# A helical minibinder against a DUF3761 domain-containing protein

The binder covered a surface of short strands flanked by loops rich in serine, glycine and arginine. This surface belonged to a DUF3761 domain-containing protein from Chromatiaceae, and the 94-residue binder met it with its second and third helices. All structures and outcomes here came from a structural model and remain plausible but untested predictions.

Target sequence: MRRFTLVFQLLAAWSILLLADPVWSDPKPHPMIKYGRCPSSYRVSGDYCVPSSRSAFAVEKRGRCPSGYFVSGDYCVAGSRARMAIPKVGRCPSGWTVSGDYCLERR

Starting binder: GVSEEQMEELAEEIFQEFVAAVAQLKAEGRSSSVDLGLRFYEIMEEKIDEYMEEHPELFADEEDAFDFGYEVSEVLDKRAYEEYFAEAEAAEAQ

The predicted pose of the binder on its target:
């Protein structure tokens, strides 16, 4: 059954560029330096907050959380409708929206 | 919009549902701080969505909905930490 696509697999090689650029698809949780209280769904590990496989993306709380994020300790945790957020340092990247001290990915 | 009293009533409802869920998680052997945290956000998001579906007239746009969710989470975060997550976190850090 899965061998019928040999020819399509070669043609799909040119499409890997489209598949291989999902930086914005689902923001991947990552370990963060612990500043105060970690997000509730993260583990405290020494000086770090470490996500589990089911933890939502989080960012350090800088005053008010960006749109679509919930407060959790000293962090902001992405809700299911949240866009990728990064700390704002100067002007946001082209196509991103300002939300307080963050840049939100459009779409 | 949503009054402060309405917001606090929803936050209390969310917290009480979480309290009931803690007993269920313990019975399932899933009472780590991570398990509690995951369940807490699941309940919060579900109840906020339900509230907005029941009261669409209180939310002019998506930003109103996001502001509501943020405010509810701010009220709940302090209480949930003090009553459940601080103890679980301390036990796992040892």
């Amino acid at each position: 059954m899965r061998r019928f696509t040999l020819v399509f697999q070669l043609l799909a090689a040119w499409s890997i560029l489209l598949l291989a650029d999902p930086v914005w698809s689902d923001p991947k949780p990552h370990p963060m330096i612990k500043y105060g209280r970690c997000p509730s769904s993260y583990r405290v590990s020494g000086d770090y907050c470490v996500p589990s496989s089911r933890s939502a993306f989080a960012v350090e709380k800088r005053g008010r959380c960006p749109s679509g994020y919930f407060v959790s300790g000293d962090y902001c945790v992405a809700g299911s409708r949240a866009r990728m957020a990064i700390p704002k340092v100067g002007r946001c990247p082209s196509g991103w929206t300002v939300s307080g001290d963050y840049c939100l990915e459009r779409r | 919009g949503v009054s402060e009293e309405q917001m606090e009533e929803l936050a209390e409802e969310i917290f009480q549902e979480f309290v009931a869920a803690v007993a269920q998680l313990k019975a399932e052997g899933r009472s780590s701080s991570v398990d509690l945290g995951l369940r807490f956000y699941e309940i919060m998001e579900e109840k906020i969505d339900e509230y907005m579906e029941e009261h669409p007239e209180l939310f002019a746009d998506e930003e109103d909905a996001f502001d509501f969710g943020y405010e509810v989470s701010e009220v709940l975060d302090k209480r949930a930490y003090e009553e459940y997550f601080a103890e679980a976190e301390a036990a796992e850090a040892q």

Each design was built on, and compared with, the baseline, meaning the best design up to that point. All edits were to the binder.

## Helix 2 and its neighbours

Gly37→Pro with Glu89→Pro left the ranking essentially unchanged. In helix 2, Pro37 settled against the target's Ser40 and Ser41, which glycine had only grazed, while Pro89 in helix 3 lost a faint contact with target Val44. Binder Val34 and Leu38 also gave up contacts, perhaps offsetting the gain.

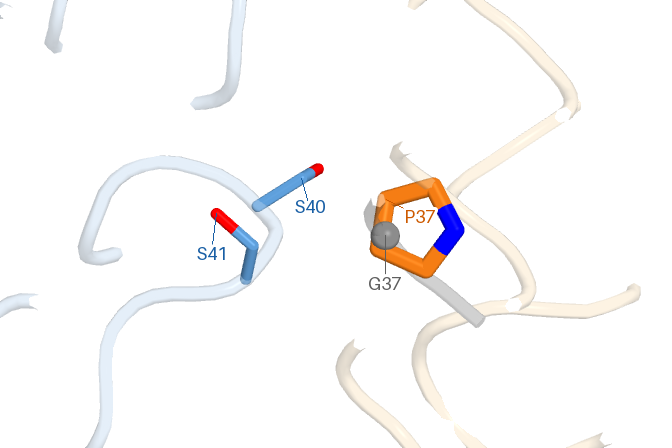
Gly37→Pro beside target Ser40 and Ser41, with the old side chain gray, the new one orange and target residues blue. These views use one predicted model apiece and draw its polar contacts as dashes; only those that persist from model to model count as bonds in the text.

Predicted affinity held steady with Met44→Phe and Gly69→Gln. Phe44 in helix 2 lay against target Phe70, as methionine had, and Gln69 reached that ring from helix 3. Binder Glu45 lost its contact with the ring, so the added bulk may simply have redistributed the packing.

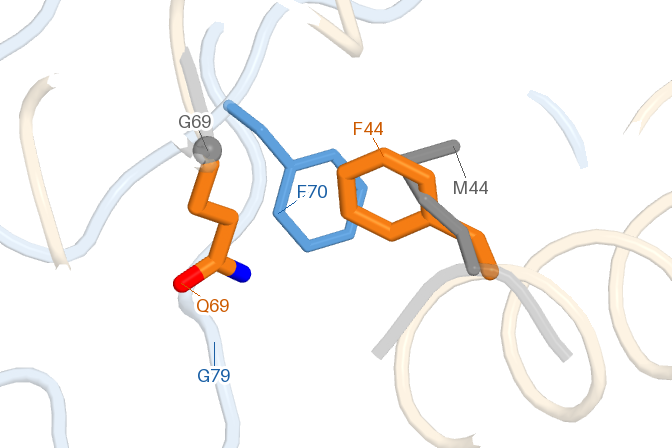
Met44→Phe and Gly69→Gln with target Phe70 and Gly79.

## The middle of helix 3

With Tyr70→Asp and Glu74→Gln, the modelled interface deteriorated sharply. The binder's tyrosine had rested on target Arg64, Cys65 and Val71. Aspartate kept Arg64 and hydrogen-bonded to the Cys65 backbone but no longer reached Val71, which position 74 touched before and after. Loss of the broad aromatic surface was a plausible cause, though neither edit was tested alone.

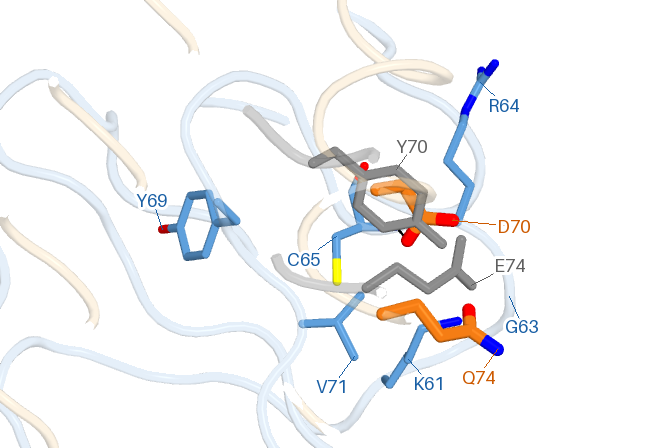
Tyr70→Asp and Glu74→Gln near target Arg64, Cys65 and Val71.

The design combining Gly69→Gln and Asp77→Thr ranked lower. Asp77 had formed a salt bridge with target Arg37 and a hydrogen bond to the Gly73 backbone. Neutral threonine lost both, bonding instead to the backbone of target Val71. Gln69 had appeared earlier without net harm, which pointed to the missing carboxylate.

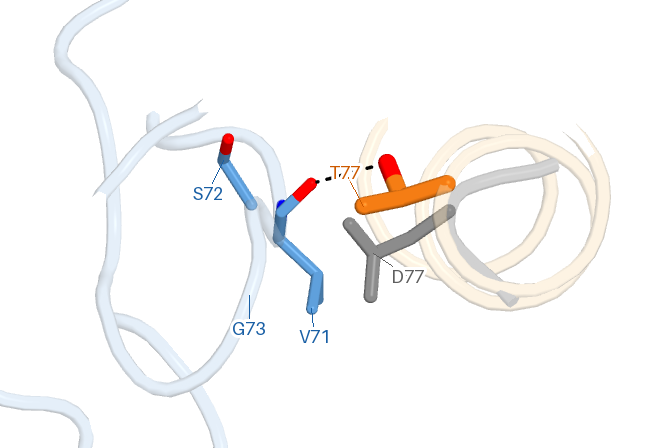
Asp77→Thr near target Val71, Ser72 and Gly73, with the old binder overlaid on the new pose.

Glu63→Asn plus Tyr70→Phe brought a steep fall in predicted affinity. The edits removed the glutamate that had hydrogen-bonded to target Ser67 and the hydroxyl of the binder's tyrosine. The model could not place this binder reliably, so contacts offered no explanation.

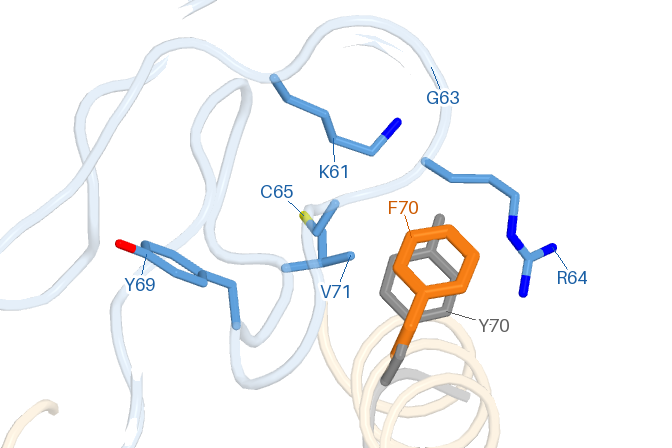
Tyr70→Phe with target Arg64, Cys65 and Val71.

## Helix 2 and the start of helix 3

The modelled interface improved with Tyr41→Phe and Glu63→Lys, and this design became the baseline. Phe41 gave up tyrosine's hydrogen bond to target Ser72 but touched target Ser40 and Val77 as well as Phe70 and Ser72. Lys63 lost the bond to target Ser67 and found no lasting partner. The gain therefore probably came from a nonpolar ring fitting better against the strands.

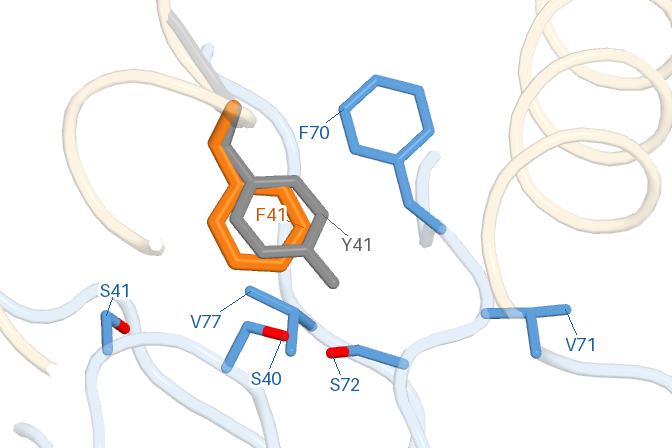
Tyr41→Phe among target Ser40, Phe70, Ser72 and Val77.

Next, Lys63→Glu and Ala65→Glu raised predicted affinity, and both were carried forward. The restored Glu63 regained its hydrogen bond to target Ser67. Glu65 formed a salt bridge with target Arg81, where alanine had made no sustained contact. Both acids plausibly suited these arginine-rich loops, although their contributions could not be separated.

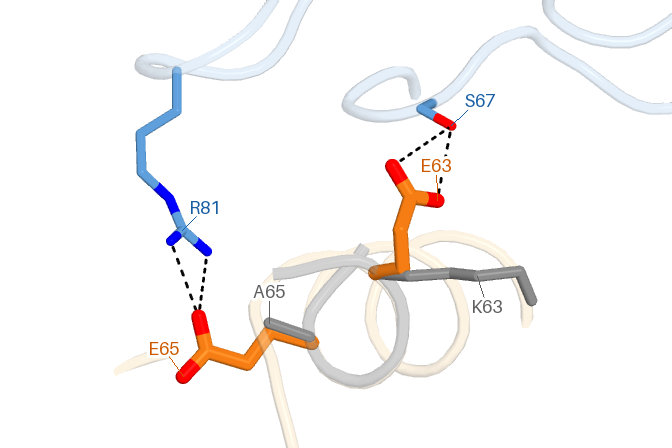
Lys63→Glu and Ala65→Glu with target Ser67 and Arg81.

Val34→Asn together with Phe66→Trp ranked far lower. In helix 2, Asn34 traded packing against target Arg43 for a hydrogen bond to Ser52. Trp66 stayed on target Ser67 and Gly68 but lost Arg81, and the bond from binder Glu63 to Ser67 disappeared. The larger ring may have fitted poorly between these loops.

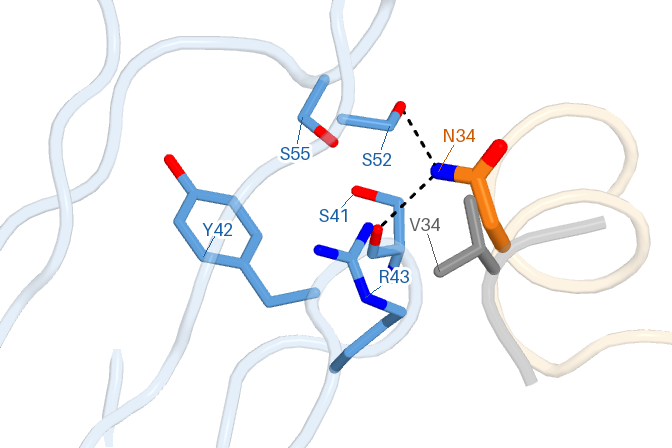
Val34→Asn near target Arg43 and Ser52.

## Along helix 3 and the rim of the site

Predicted affinity fell with Tyr70→Asn and Phe85→Leu. Asn70 made hydrogen bonds to the target backbone at Cys65 and Tyr69 but lacked the ring's packing, while Leu85 only skimmed target Ser40. Binder Glu62 and Phe66 also lost target Arg81. New polar contacts, including a salt bridge from binder Glu42 to target Arg54, apparently did not compensate.

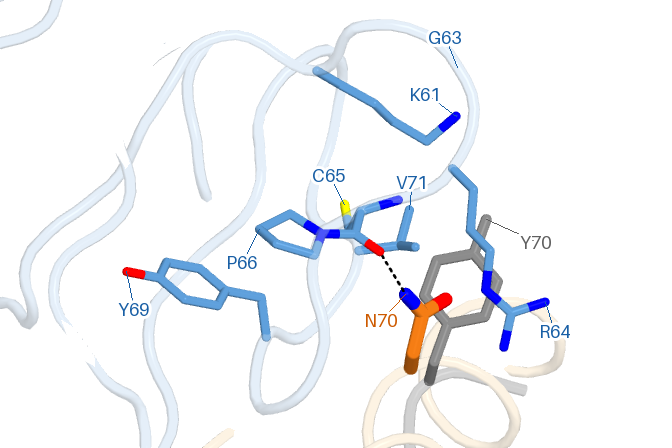
Tyr70→Asn near target Arg64, Cys65, Tyr69 and Val71.

Introducing Val34→Trp and Tyr81→Trp made little difference to the modelled interface. Trp34 kept target Arg43 and added Ser41, which binder Phe41 stopped touching. Trp81 lay against target Arg37 just as tyrosine had. Both positions seemed to accept a large ring without profiting from it.

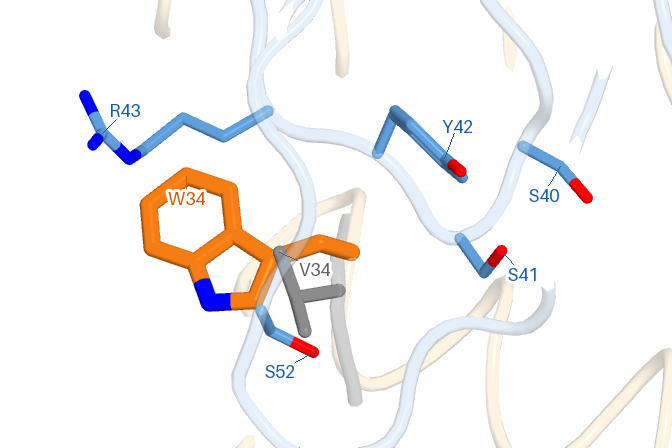
Val34→Trp beside target Ser41 and Arg43.

Glu89→Asp with Glu92→Gln ranked about level with the baseline. At the far end of helix 3, the shorter Asp89 loosened its contact with target Val44, while Gln92 leaned on that valine and hydrogen-bonded to its backbone. The loss and gain may have cancelled.

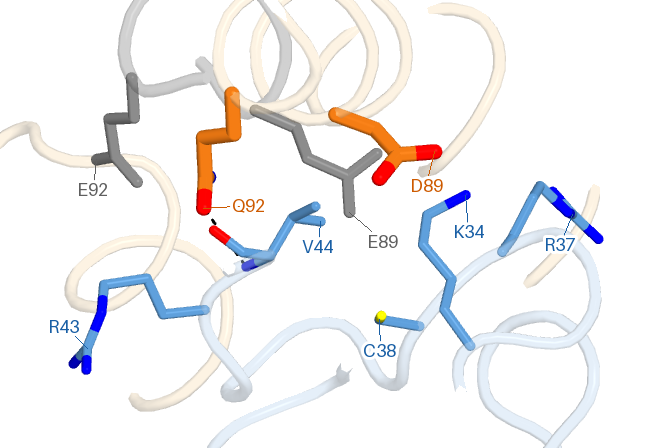
Glu89→Asp and Glu92→Gln near target Arg37, Arg43 and Val44.

## The aromatic positions

For Phe41→Tyr with Glu74→Gln, predicted affinity dropped substantially. Tyr41 recovered its hydrogen bond to target Ser72 and touched Phe70, but lost Ser40, Ser41 and Val77. This agreed with the earlier apparent preference for phenylalanine. Position 74 only brushed target Val71 either way, yet Gln74 had now featured in two large declines, so removing that negative charge may also have mattered.

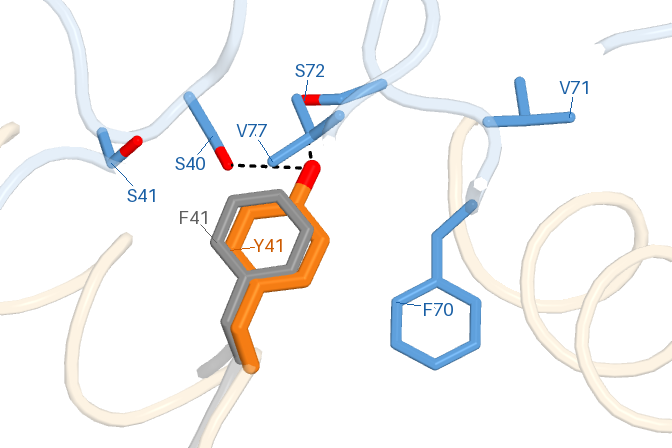
Phe41→Tyr among target Ser40, Ser41, Phe70, Ser72 and Val77.

The modelled interface deteriorated markedly after Tyr81→Phe and Phe85→Met. The binder moved to a different position, with Phe81 meeting target Leu18 instead of Arg37 and Met85 losing target Ser40. The original rings may have helped to seat this end of helix 3, but the rearrangement obscured which edit mattered.

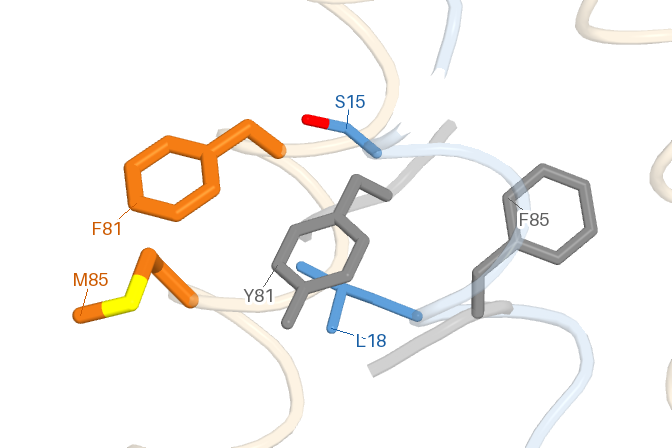
Tyr81→Phe and Phe85→Met with target Ser15 and Leu18, the old binder superimposed on the new pose.

Phe66→Trp paired with Tyr81→Thr ranked much lower. Thr81 still touched target Arg37 and added a hydrogen bond to it, whereas Trp66 again lost target Arg81. The recurrence cast suspicion on the tryptophan, though losing the ring at binder position 81 could have contributed.

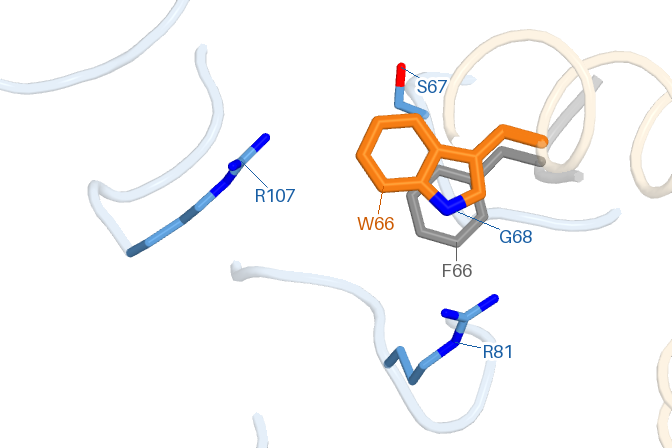
Phe66→Trp with target Ser67, Gly68, Arg81 and Arg107.

## The two ends of the interface

Predicted affinity rose with Met52→Ala and Glu89→His, giving a new baseline. Glu89 had rested on target Val44. Histidine kept that contact, added Cys38, and hydrogen-bonded to the backbones of target Pro39 and Tyr42, a role suited to its compact, polar ring. Ala52 in helix 2 shed a slight contact with target Arg81, which gained a salt bridge from binder Asp49. Binder Ser33 also gained a bond to the target's Tyr42 backbone. Either edit could have contributed.

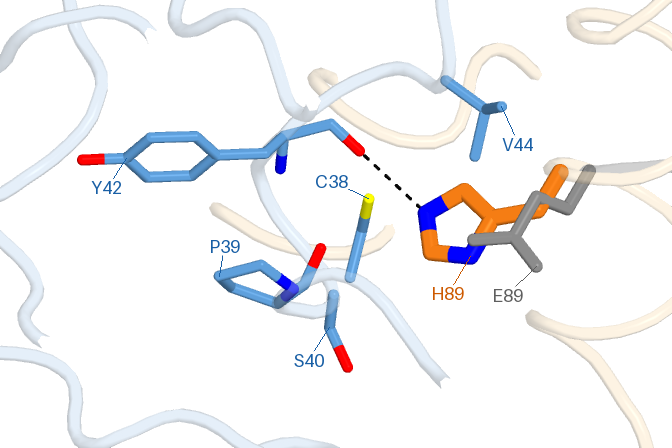
Glu89→His beside target Cys38, Pro39, Tyr42 and Val44.

Glu62→Lys and Glu71→Pro made the modelled interface deteriorate severely. Glu62 had formed salt bridges with target Arg81 and Arg107, and lysine engaged neither. Pro71 lost a marginal contact with target Arg64, and binder Glu63, Glu65 and Asp67 all lost polar interactions. Charge repulsion and distortion of helix 3 by proline were both credible causes.

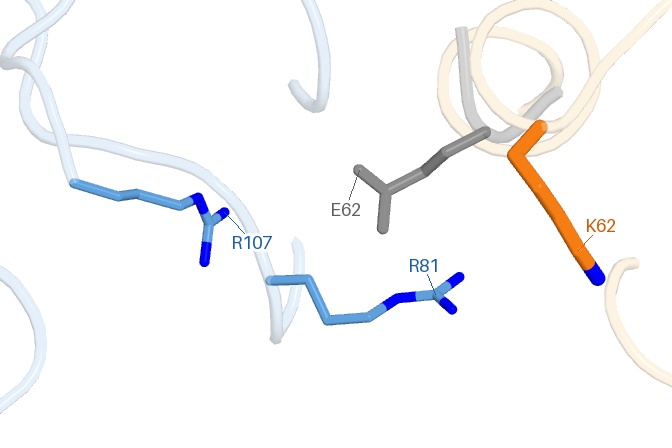
Glu62→Lys with target Arg81 and Arg107.

## The central strands and adjacent loops

The design carrying Glu63→Arg and Ser73→Ile ranked far below the baseline, and the model gave it no dependable placement. Glu63 had bonded to target Ser67, while Ser73 had sat against target Phe70 and Val71, hydrogen-bonding to the latter's backbone. Lys63 had appeared in an improved design, so positive charge alone was an unconvincing explanation. Isoleucine, bulkier and lacking a hydroxyl, may have crowded the strand.

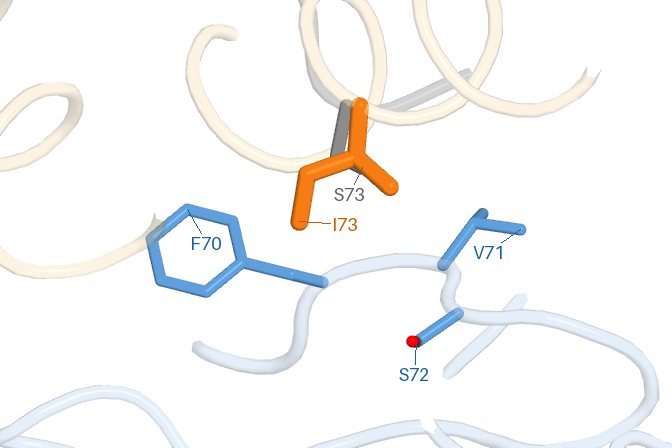
Ser73→Ile near target Phe70, Val71 and Ser72, with the variant overlaid on the earlier design's pose.

With Phe41→Arg and Phe66→Asp, predicted affinity fell a long way. Arg41 left the patch around target Phe70 and Val77 for Gly79 and the Ala78 backbone. Asp66 hydrogen-bonded to target Ser67 but lost Arg81, and binder Met44 came off target Phe70. Charged side chains apparently could not replace the packing of these rings.

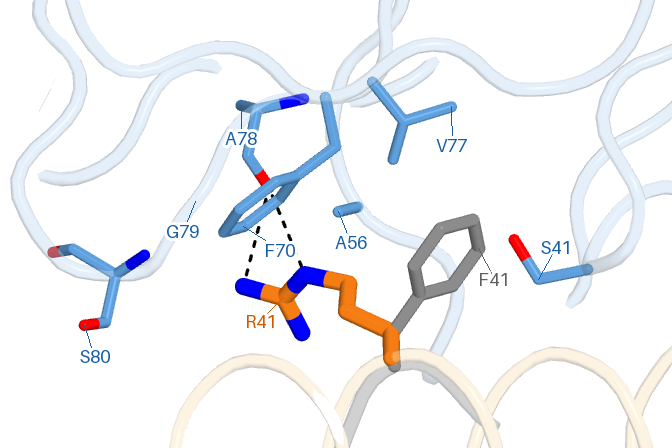
Phe41→Arg near target Phe70, Val77, Ala78 and Gly79.

## The interface as a whole

The best design was the one that introduced Met52→Ala and Glu89→His, and it also retained Tyr41→Phe and Ala65→Glu. It ranked far higher than the starting binder, and its interface was predicted with confidence.

Final binder: GVSEEQMEELAEEIFQEFVAAVAQLKAEGRSSSVDLGLRFFEIMEEKIDEYAEEHPELFADEEDEFDFGYEVSEVLDKRAYEEYFAEAHAAEAQ

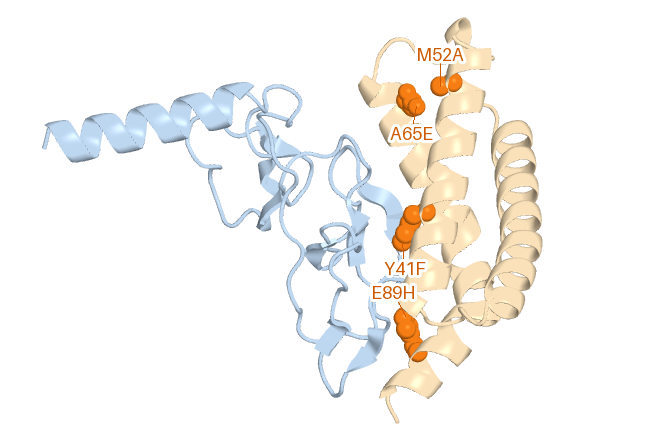
The final complex, with the target pale blue, the binder pale orange and side chains that differ from the start as orange spheres.

Although edits were always paired, the predictions favored an aromatic core on the binder: Phe41 over target Phe70 and Val77, Phe66 against Gly68 and Arg81, and Tyr70 across Arg64, Cys65 and Val71. They also favored a small hydrogen-bonding side chain at binder position 73, tyrosine or tryptophan at 81, phenylalanine at 85, and histidine at 89 to engage exposed target backbone.

Around this core, the predictions favored acids facing the target's arginines, notably binder Glu62 and Glu65 at Arg81 and Asp77 at Arg37. They argued against replacing the core rings with charged or small polar residues, enlarging positions 66 or 73, removing the acids at 62, 74 or 77, or placing proline in the middle of helix 3.